Researcher: The target is a glyoxalase/bleomycin resistance protein/dioxygenase from Actinomycetes.

Target sequence: MTTLKRISLGVRDDRRAGEFWRQALGYVRRPPRFEGDDWIVLEPRAGEPGAAIAMDVSESPVQEFPRVHFDLDAGDRDLDEEVERLMALGARRVDWPHYPDPPPRGGLPYVVLADPEGNRFCVEGHRSGDGSHRAGTVGRETGSREPSDGS

Starting minibinder: MFRIVLEVKAPEDEYYDGYQVAKNLAFRVKRALKATGLYDVKARIRPEEDEDGNVIFRISIDIKPKRR

Structure prediction before any mutation:
Amino acid sequence: MTTLKRISLGVRDDRRAGEFWRQALGYVRRPPRFEGDDWIVLEPRAGEPGAAIAMDVSESPVQEFPRVHFDLDAGDRDLDEEVERLMALGARRVDWPHYPDPPPRGGLPYVVLADPEGNRFCVEGHRSGDGSHRAGTVGRETGSREPSDGS
Amino acid sequence: MFRIVLEVKAPEDEYYDGYQVAKNLAFRVKRALKATGLYDVKARIRPEEDEDGNVIFRISIDIKPKRR
């Protein structure tokens, strides 16, 4: 039976993208296997699950609606705090037209981000009931499309 | 009418990883040249094994001015 060994992510700037994903996932860069080996391969830390991710320099344009994307799990961390961490690493929010409105009462909320290359991915997680939210801001604001601004 | 030749040397048992290094290098160079808008660019990678247990990935990048 075959297994998923490695995902190759097409990038324009493999050093920048590699550093982002290394820090975002807490992965370890595989050491060079020979002199001149500059292929960036990121691996889970020893004993942790996950597929390796390689940075392959690509001529393909970035896809606004990618056919394959990562779903990241914020785990025990607050979703909005995790989003802010990823943005500090170089991710940015995108104008995502498919968020449910109103948000569903069940299920896990998510945020769509783009990595520094513009490759889109999702972060899923829980939100704190008394975290960074401002009372009344969402109810007053008519121009805001997303109340998840970490406020 | 230019040709750039680059070589990536890897042990034979690292063939696949060596090829990926060569491919990434070729694409970086091709992208940089294409970004000027001035050139048609073709890249080719040819592996050649040596007697010392290595593979040499020879990258040939052919560069021609675009016609107007």
């Amino acid at each position: 039976m075959t297994t998923l060994k490695r995902i190759s992510l097409g990038v324009r700037d493999d050093r920048r993208a590699g550093e982002f994903w290394r820090q975002a996932l807490g992965y370890v860069r595989r050491p060079p296997r020979f002199e001149g080996d500059d292929w960036i391969v990121l691996e889970p830390r020893a004993g942790e699950p996950g597929a390796a991710i390689a940075m392959d320099v690509s001529e393909s344009p970035v896809q606004e609606f990618p056919r394959v994307h990562f779903d990241l799990d914020a785990g025990d961390r607050d979703l909005d705090e995790e989003v802010e961490r990823l943005m500090a690493l170089g991710a940015r929010r995108v104008d995502w037209p498919h968020y449910p409105d109103p948000p569903p009462r069940g299920g896990l909320p998510y945020v769509v981000l783009a990595d520094p290359e513009g490759n889109r991915f999702c972060v899923e997680g829980h939100r704190s009931g008394d975290g960074s939210h401002r009372a009344g801001t969402v109810g007053r604001e008519t121009g805001s499309r997303e109340p998840s601004d970490g406020s | 009418m230019f040709r750039i030749v680059l070589e990536v040397k890897a042990p034979e048992d690292e063939y696949y990883d060596g090829y990926q290094v060569a491919k990434n290098l070729a694409f970086r160079v091709k992208r940089a040249l294409k970004a000027t808008g001035l050139y048609d660019v073709k890249a080719r990678i040819r592996p050649e094994e040596d007697e010392d247990g290595n593979v040499i990935f020879r990258i040939s990048i052919d560069i021609k001015p675009k016609r107007r």

Modeller: All structures and outcomes here are computed rather than measured, with each effect based on how a model rates the predicted interface.

Researcher: What does V to F at position 21 do? The binder's valine sits in its first helix, against the target's W39.

Modeller: The design is predicted to bind far worse than the starting template, which stays. No reliable bound arrangement emerges, so there are no new contacts to interpret. The ring may be too bulky to fit beside the target's loop.

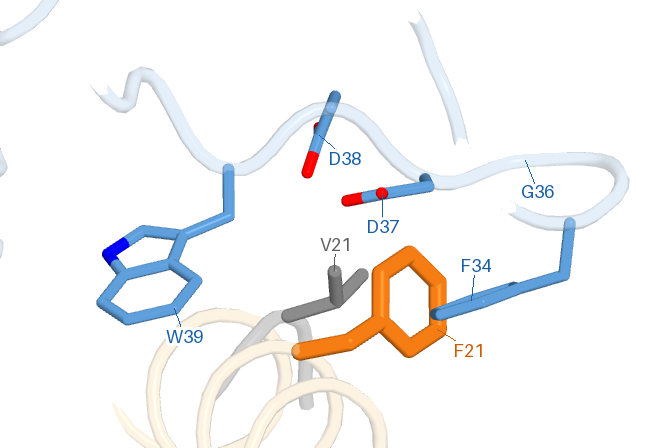
V to F at binder position 21 near target F34, D37 and W39, with the old side chain gray, the new one orange and target residues blue. In every panel, a dashed line is a polar contact in that particular model; a bond that most other predictions lack is treated as absent in the text.

Researcher: How about L to R at position 25? That leucine, a turn further along the helix, has no stable contact with the target.

Modeller: This mutation is predicted to be beneficial and joins the template. The arginine forms a salt bridge with target D38, although binder R28 loses its packing on target V57. A long, polar side chain probably suits this acidic loop better than leucine does.

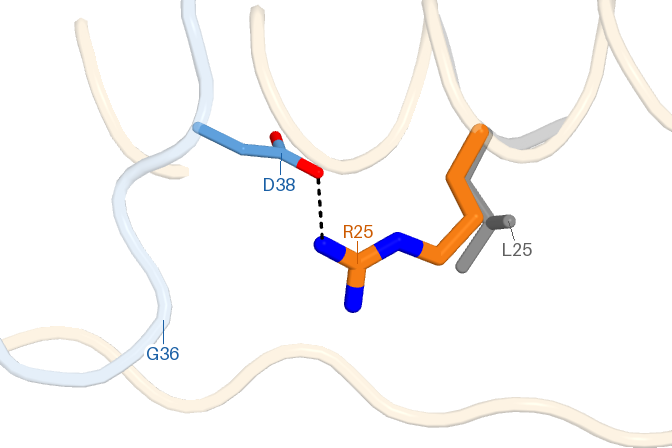
L to R at binder position 25, with target G36 and D38.

Researcher: And F to Y at position 27, where the helix rests a phenylalanine on target V57?

Modeller: That is predicted to be neutral, so the template keeps phenylalanine. Tyrosine lies against V57 too, and its hydroxyl gains no evident partner.

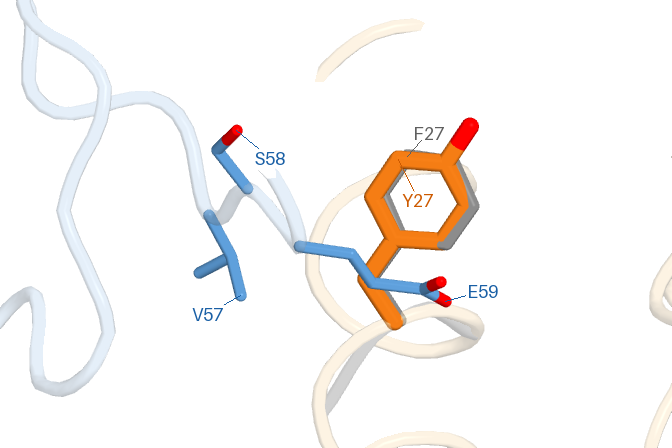
F to Y at binder position 27, with target V57, S58 and E59.

Researcher: Take three helix mutations together: D to N at position 17, V to A at position 21 and R to A at position 28. D17 pairs with target R30 and R33, touches W39 and sits near the like-charged D37. V21 contacts target D37 and W39, and R28 pairs with target D14.

Modeller: The design scores below the template and is dropped. N17 keeps the W39 contact but has only a hydrogen bond to R30 in place of its salt bridges. Both alanines hardly reach the target. Lost charge pairing and lost packing could each contribute, and this design cannot separate them.

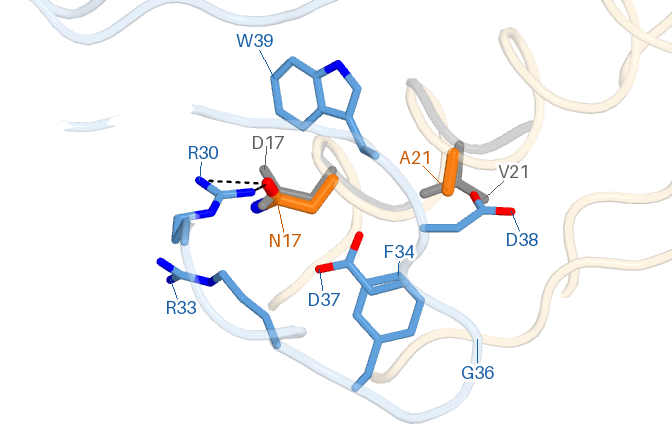
D to N at binder position 17 and V to A at position 21, with target R30, R33, D37 and W39.

Researcher: What about R to I at position 31? This helix arginine lies against target R12, putting two positive charges close together.

Modeller: The design is predicted to bind better and becomes the template. Isoleucine packs against target R12 and E59, and binder R28 regains its contact with target V57. The likely benefit is that it removes the repulsion while still covering the nonpolar stems of those charged side chains.

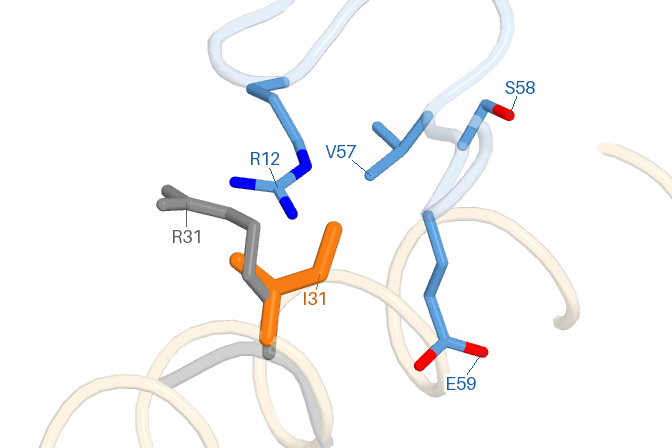
R to I at binder position 31, with target R12, V57 and E59.

Researcher: What happens with Y to W at position 16, where the helix sets a tyrosine against target W39?

Modeller: It is predicted to be deleterious, and the template is unchanged. Tryptophan finds no lasting contact with the target, while binder Q20 picks up target D56. The larger ring may be awkward to accommodate, though the contacts alone do not settle the cause.

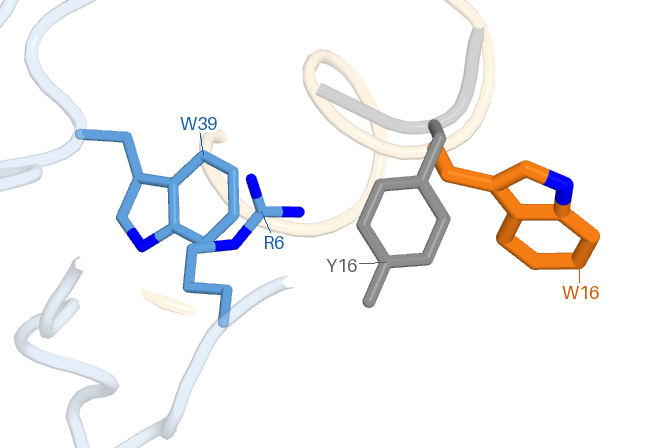
Y to W at binder position 16, with target R6 and W39.

Researcher: Consider R to Q at position 25. The arginine bridges to target D38 and hydrogen bonds to the backbone of G36.

Modeller: The mutation is predicted to be harmless but no improvement, so arginine stays. Glutamine only grazes D38, which suggests that the salt bridge is dispensable. Arginine's earlier advantage may owe something to simply replacing leucine with a polar residue.

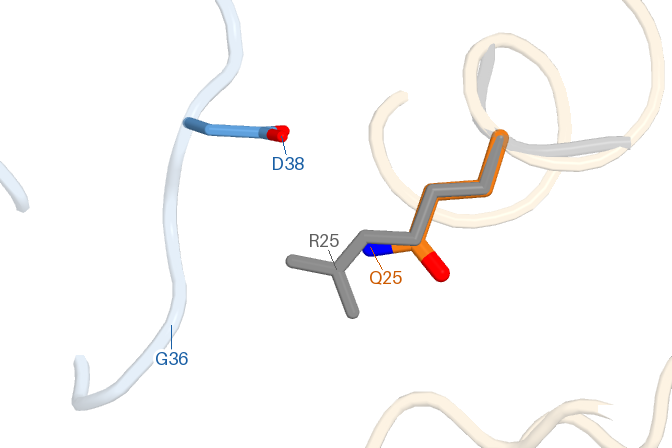
R to Q at binder position 25, with target G36 and D38.

Researcher: Suppose we pair Y to V at position 16 with V to N at position 21. Both old residues touch target W39, and V21 also meets D37.

Modeller: The pair scores above the template, and both mutations carry forward. N21 hydrogen bonds to target D37 and the backbone of D38, and packs against F34. V16 has no steady partner. Binder Q20 gains target D56, while binder N24 loses its bond to the backbone of target M55.

A small amide plausibly suits this polar loop, but neither mutation is isolated. Since valine also gives up W39 at position 16, that loss alone seems not to explain the tryptophan result.

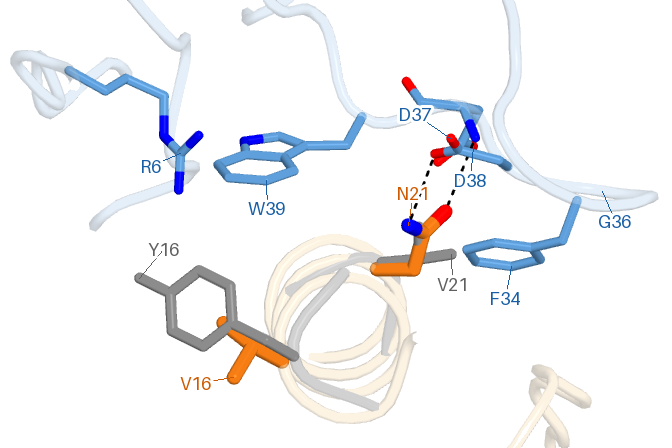
V to N at binder position 21 and Y to V at position 16, with target F34, D37, D38 and W39.

Researcher: And I to L at position 4, in the binder's first strand, where isoleucine makes no regular target contact?

Modeller: It scores level with the template and is not kept. Leucine makes no such contact either, so little change is expected from this conservative swap.

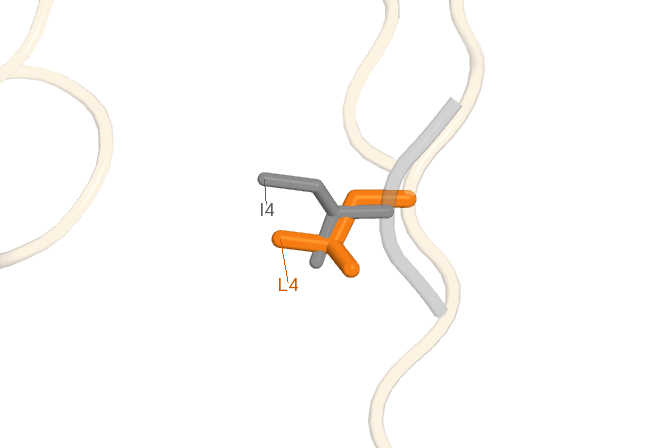
I to L at binder position 4, with no target residue near enough to draw.

Researcher: What about Q to K at position 20 with I to D at position 31? In the helix, Q20 lies against target W39 and D56, and I31 against target R12 and E59.

Modeller: This design is predicted to bind far worse and is set aside. Yet each new residue forms a salt bridge: K20 with target D56, while retaining its packing, and D31 with target R12. Aspartate gives up the isoleucine's packing and brings negative charge near target E59, which may outweigh the pairing. Either mutation could be responsible.

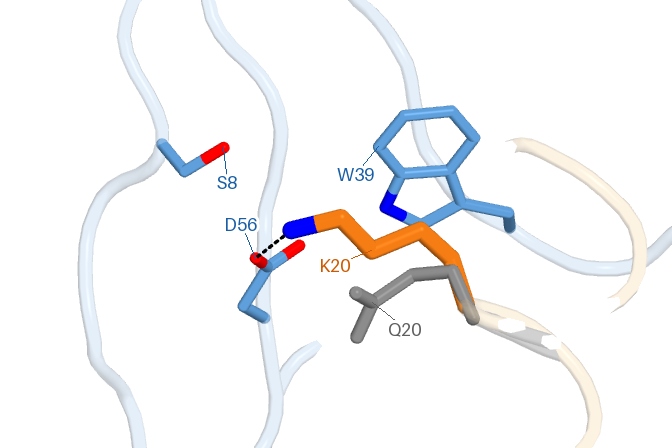
Q to K at binder position 20, with target S8, W39 and D56.

Researcher: Take Q to M at position 20 with N to V at position 24. Q20 touches target W39 and D56, while N24, a helical turn away, packs on target V57 and hydrogen bonds to its backbone.

Modeller: The combination scores far below the template, which stands. Both new residues retain the packing, but valine cannot make the hydrogen bond. Binder D17 and N21 gain some packing, E14 and R28 lose some, and R25 loses its bridge to target D38. The backbone bond may help position the helix, although methionine's share of the damage is unknown.

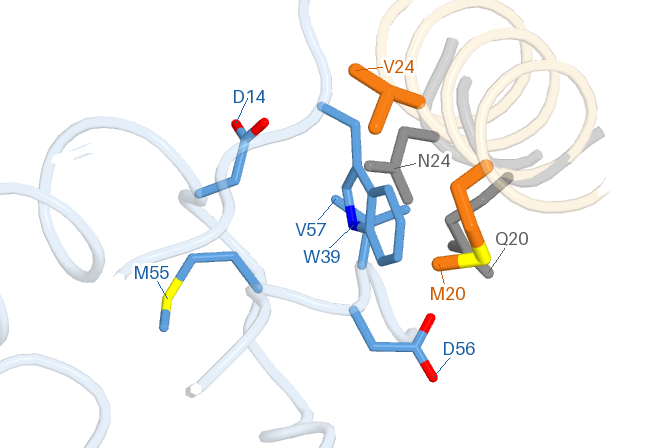
N to V at binder position 24 and Q to M at position 20, with target W39, D56 and V57.

Researcher: What of G to Y at position 18, N to Y at position 21 and N to L at position 24? The helix glycine only brushes target F34. N21 touches F34 and bonds to target D37 and D38, and N24 bonds to target V57.

Modeller: Together they are predicted to be very harmful, and none is kept. Both tyrosines reach target F34, Y21 also meets G36, and L24 contacts D38, W39 and V57. Binder K23 gains a bridge to target D56, but the asparagines' hydrogen bonds vanish and binder A10 and P11 lose F34. The added bulk may displace existing contacts, with no single mutation clearly to blame.

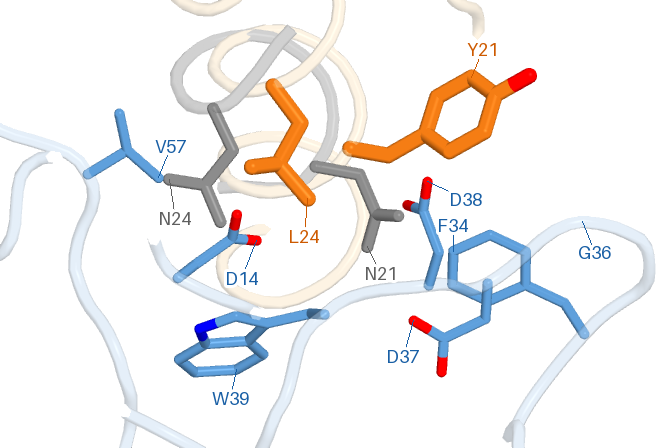
N to L at binder position 24 and N to Y at position 21, with target F34, G36, W39 and V57.

Researcher: What does N to M at position 21 do alone? The asparagine touches target F34 and bonds to D37 and the backbone of D38.

Modeller: The design is predicted to bind much worse, so asparagine stays. Methionine packs against F34 and D37 without either hydrogen bond. Binder R25 also loses its bond to target G36, and binder R28 its bridge to target D38. Valine worked here without those bonds, so size probably matters as well as polarity, in line with the phenylalanine result.

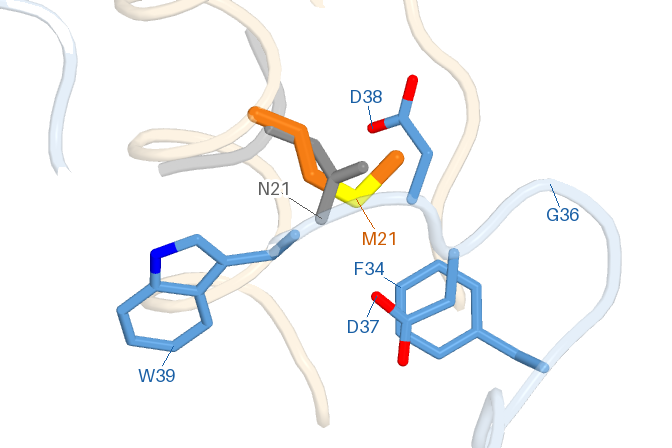
N to M at binder position 21, with target F34, D37 and D38.

Researcher: Consider P to M at position 11, R to K at position 25 and R to Y at position 28. P11, in the first strand, rests on target F34. R25 engages target G36 and D38, while R28 bridges to target D14 and D38 and touches V57.

Modeller: The design scores far below the template and is discarded. M11 loses F34, as does binder A10. K25 keeps the D38 bridge but not the G36 bond. Y28 touches D14 and V57 and trades its salt bridges for hydrogen bonds to D14. Binder N24 switches its backbone bond from target V57 to D38. These shifts suggest a less favorable seating of the binder, but do not single out one mutation.

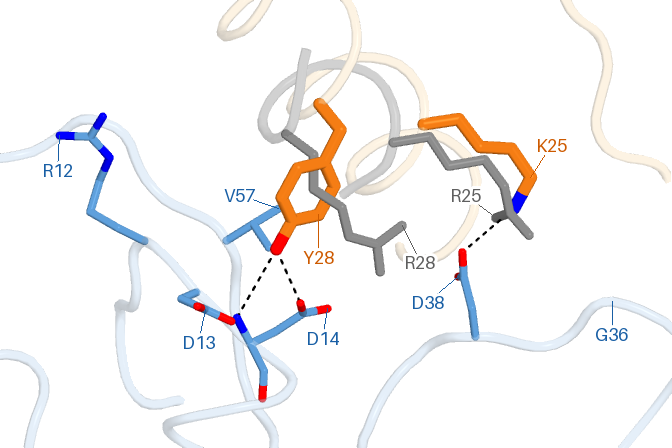
R to Y at binder position 28 and R to K at position 25, with target D14, G36, D38 and V57.

Researcher: How about E to R at position 12, F to S at position 27 and A to R at position 32? The loop glutamate and helix alanine have no consistent target contacts, while F27 now lies against target V57 and E59.

Modeller: This design is predicted to bind better, and all three mutations enter the template. S27 still touches V57 and adds a hydrogen bond to its backbone, while binder K34 gains packing on target E59. Neither new arginine has a steady partner. The serine bond is a plausible explanation, but added positive charge near an acidic surface could also help.

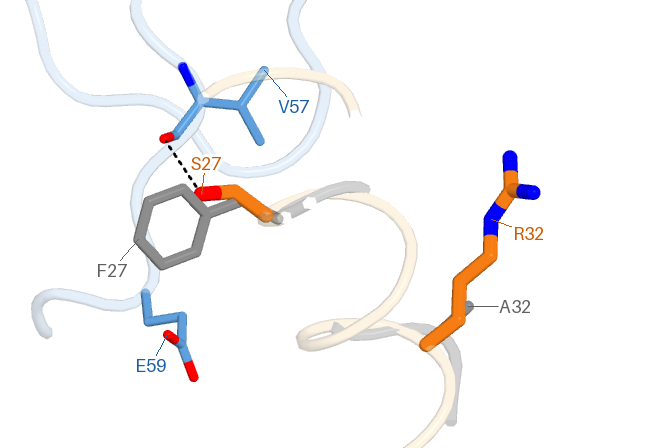
F to S at binder position 27 and A to R at position 32, with target V57 and E59.

Researcher: And R to A at position 28 by itself? That arginine bridges to target D14 and D38 and packs against V57.

Modeller: It is predicted to be harmful, so arginine remains. Alanine loses both bridges and scarcely reaches V57, and a new bond from binder N21 to the backbone of target W39 does not compensate. The charge and reach of R28 appear useful, which may partly explain the earlier triple mutant containing this alanine.

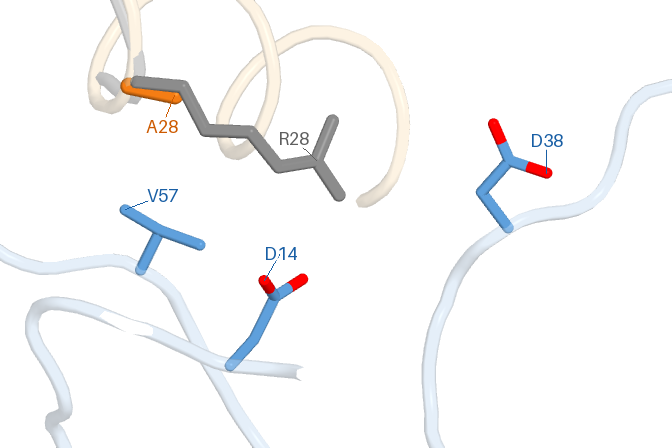
R to A at binder position 28, with target D14, D38 and V57.

Researcher: Which design comes out best overall?

Modeller: The template with R12, V16, N21, R25, S27, I31 and R32. It is predicted to bind far better than the starting design, with a confidently modelled interface.

Its sequence: MFRIVLEVKAPRDEYVDGYQNAKNRASRVKIRLKATGLYDVKARIRPEEDEDGNVIFRISIDIKPKRR

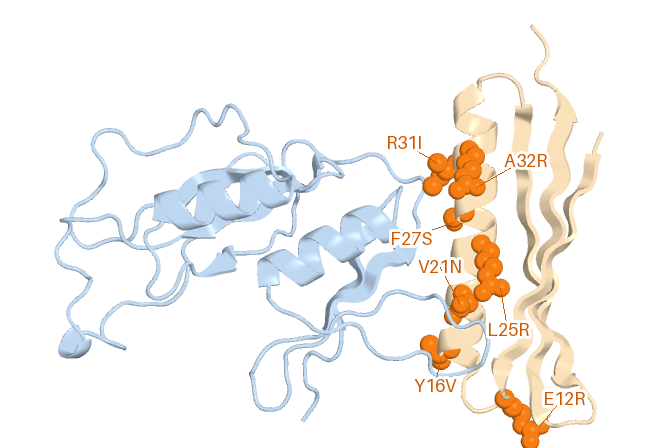
The final complex, with the target pale blue, the binder pale orange and side chains that differ from the start as orange spheres.

Researcher: What does this target want from a binder?

Modeller: The predictions favor a helix that meets the target's acidic loop with suitably sized polar residues. That means a small residue at binder position 21, with asparagine bonding to target D37 and D38, arginine or glutamine at 25, and arginine at 28 reaching target D14 and D38. At 31 they favor isoleucine over an arginine facing target R12.

Other contacts are supported less directly. Binder N24 and S27 bond to the backbone of target V57, and binder K30 and K34 pair with target E59. Binder D17 pairs with target R30 and R33, and joins Q20 against target W39. Binder A10, P11 and E14 cover target F34.

The predictions argue against large hydrophobic residues at 21, tryptophan at 16 and alanine at 28. Both combinations with a hydrophobic residue at 24 also fare poorly, and extra salt bridges or packing do not by themselves ensure better predicted binding.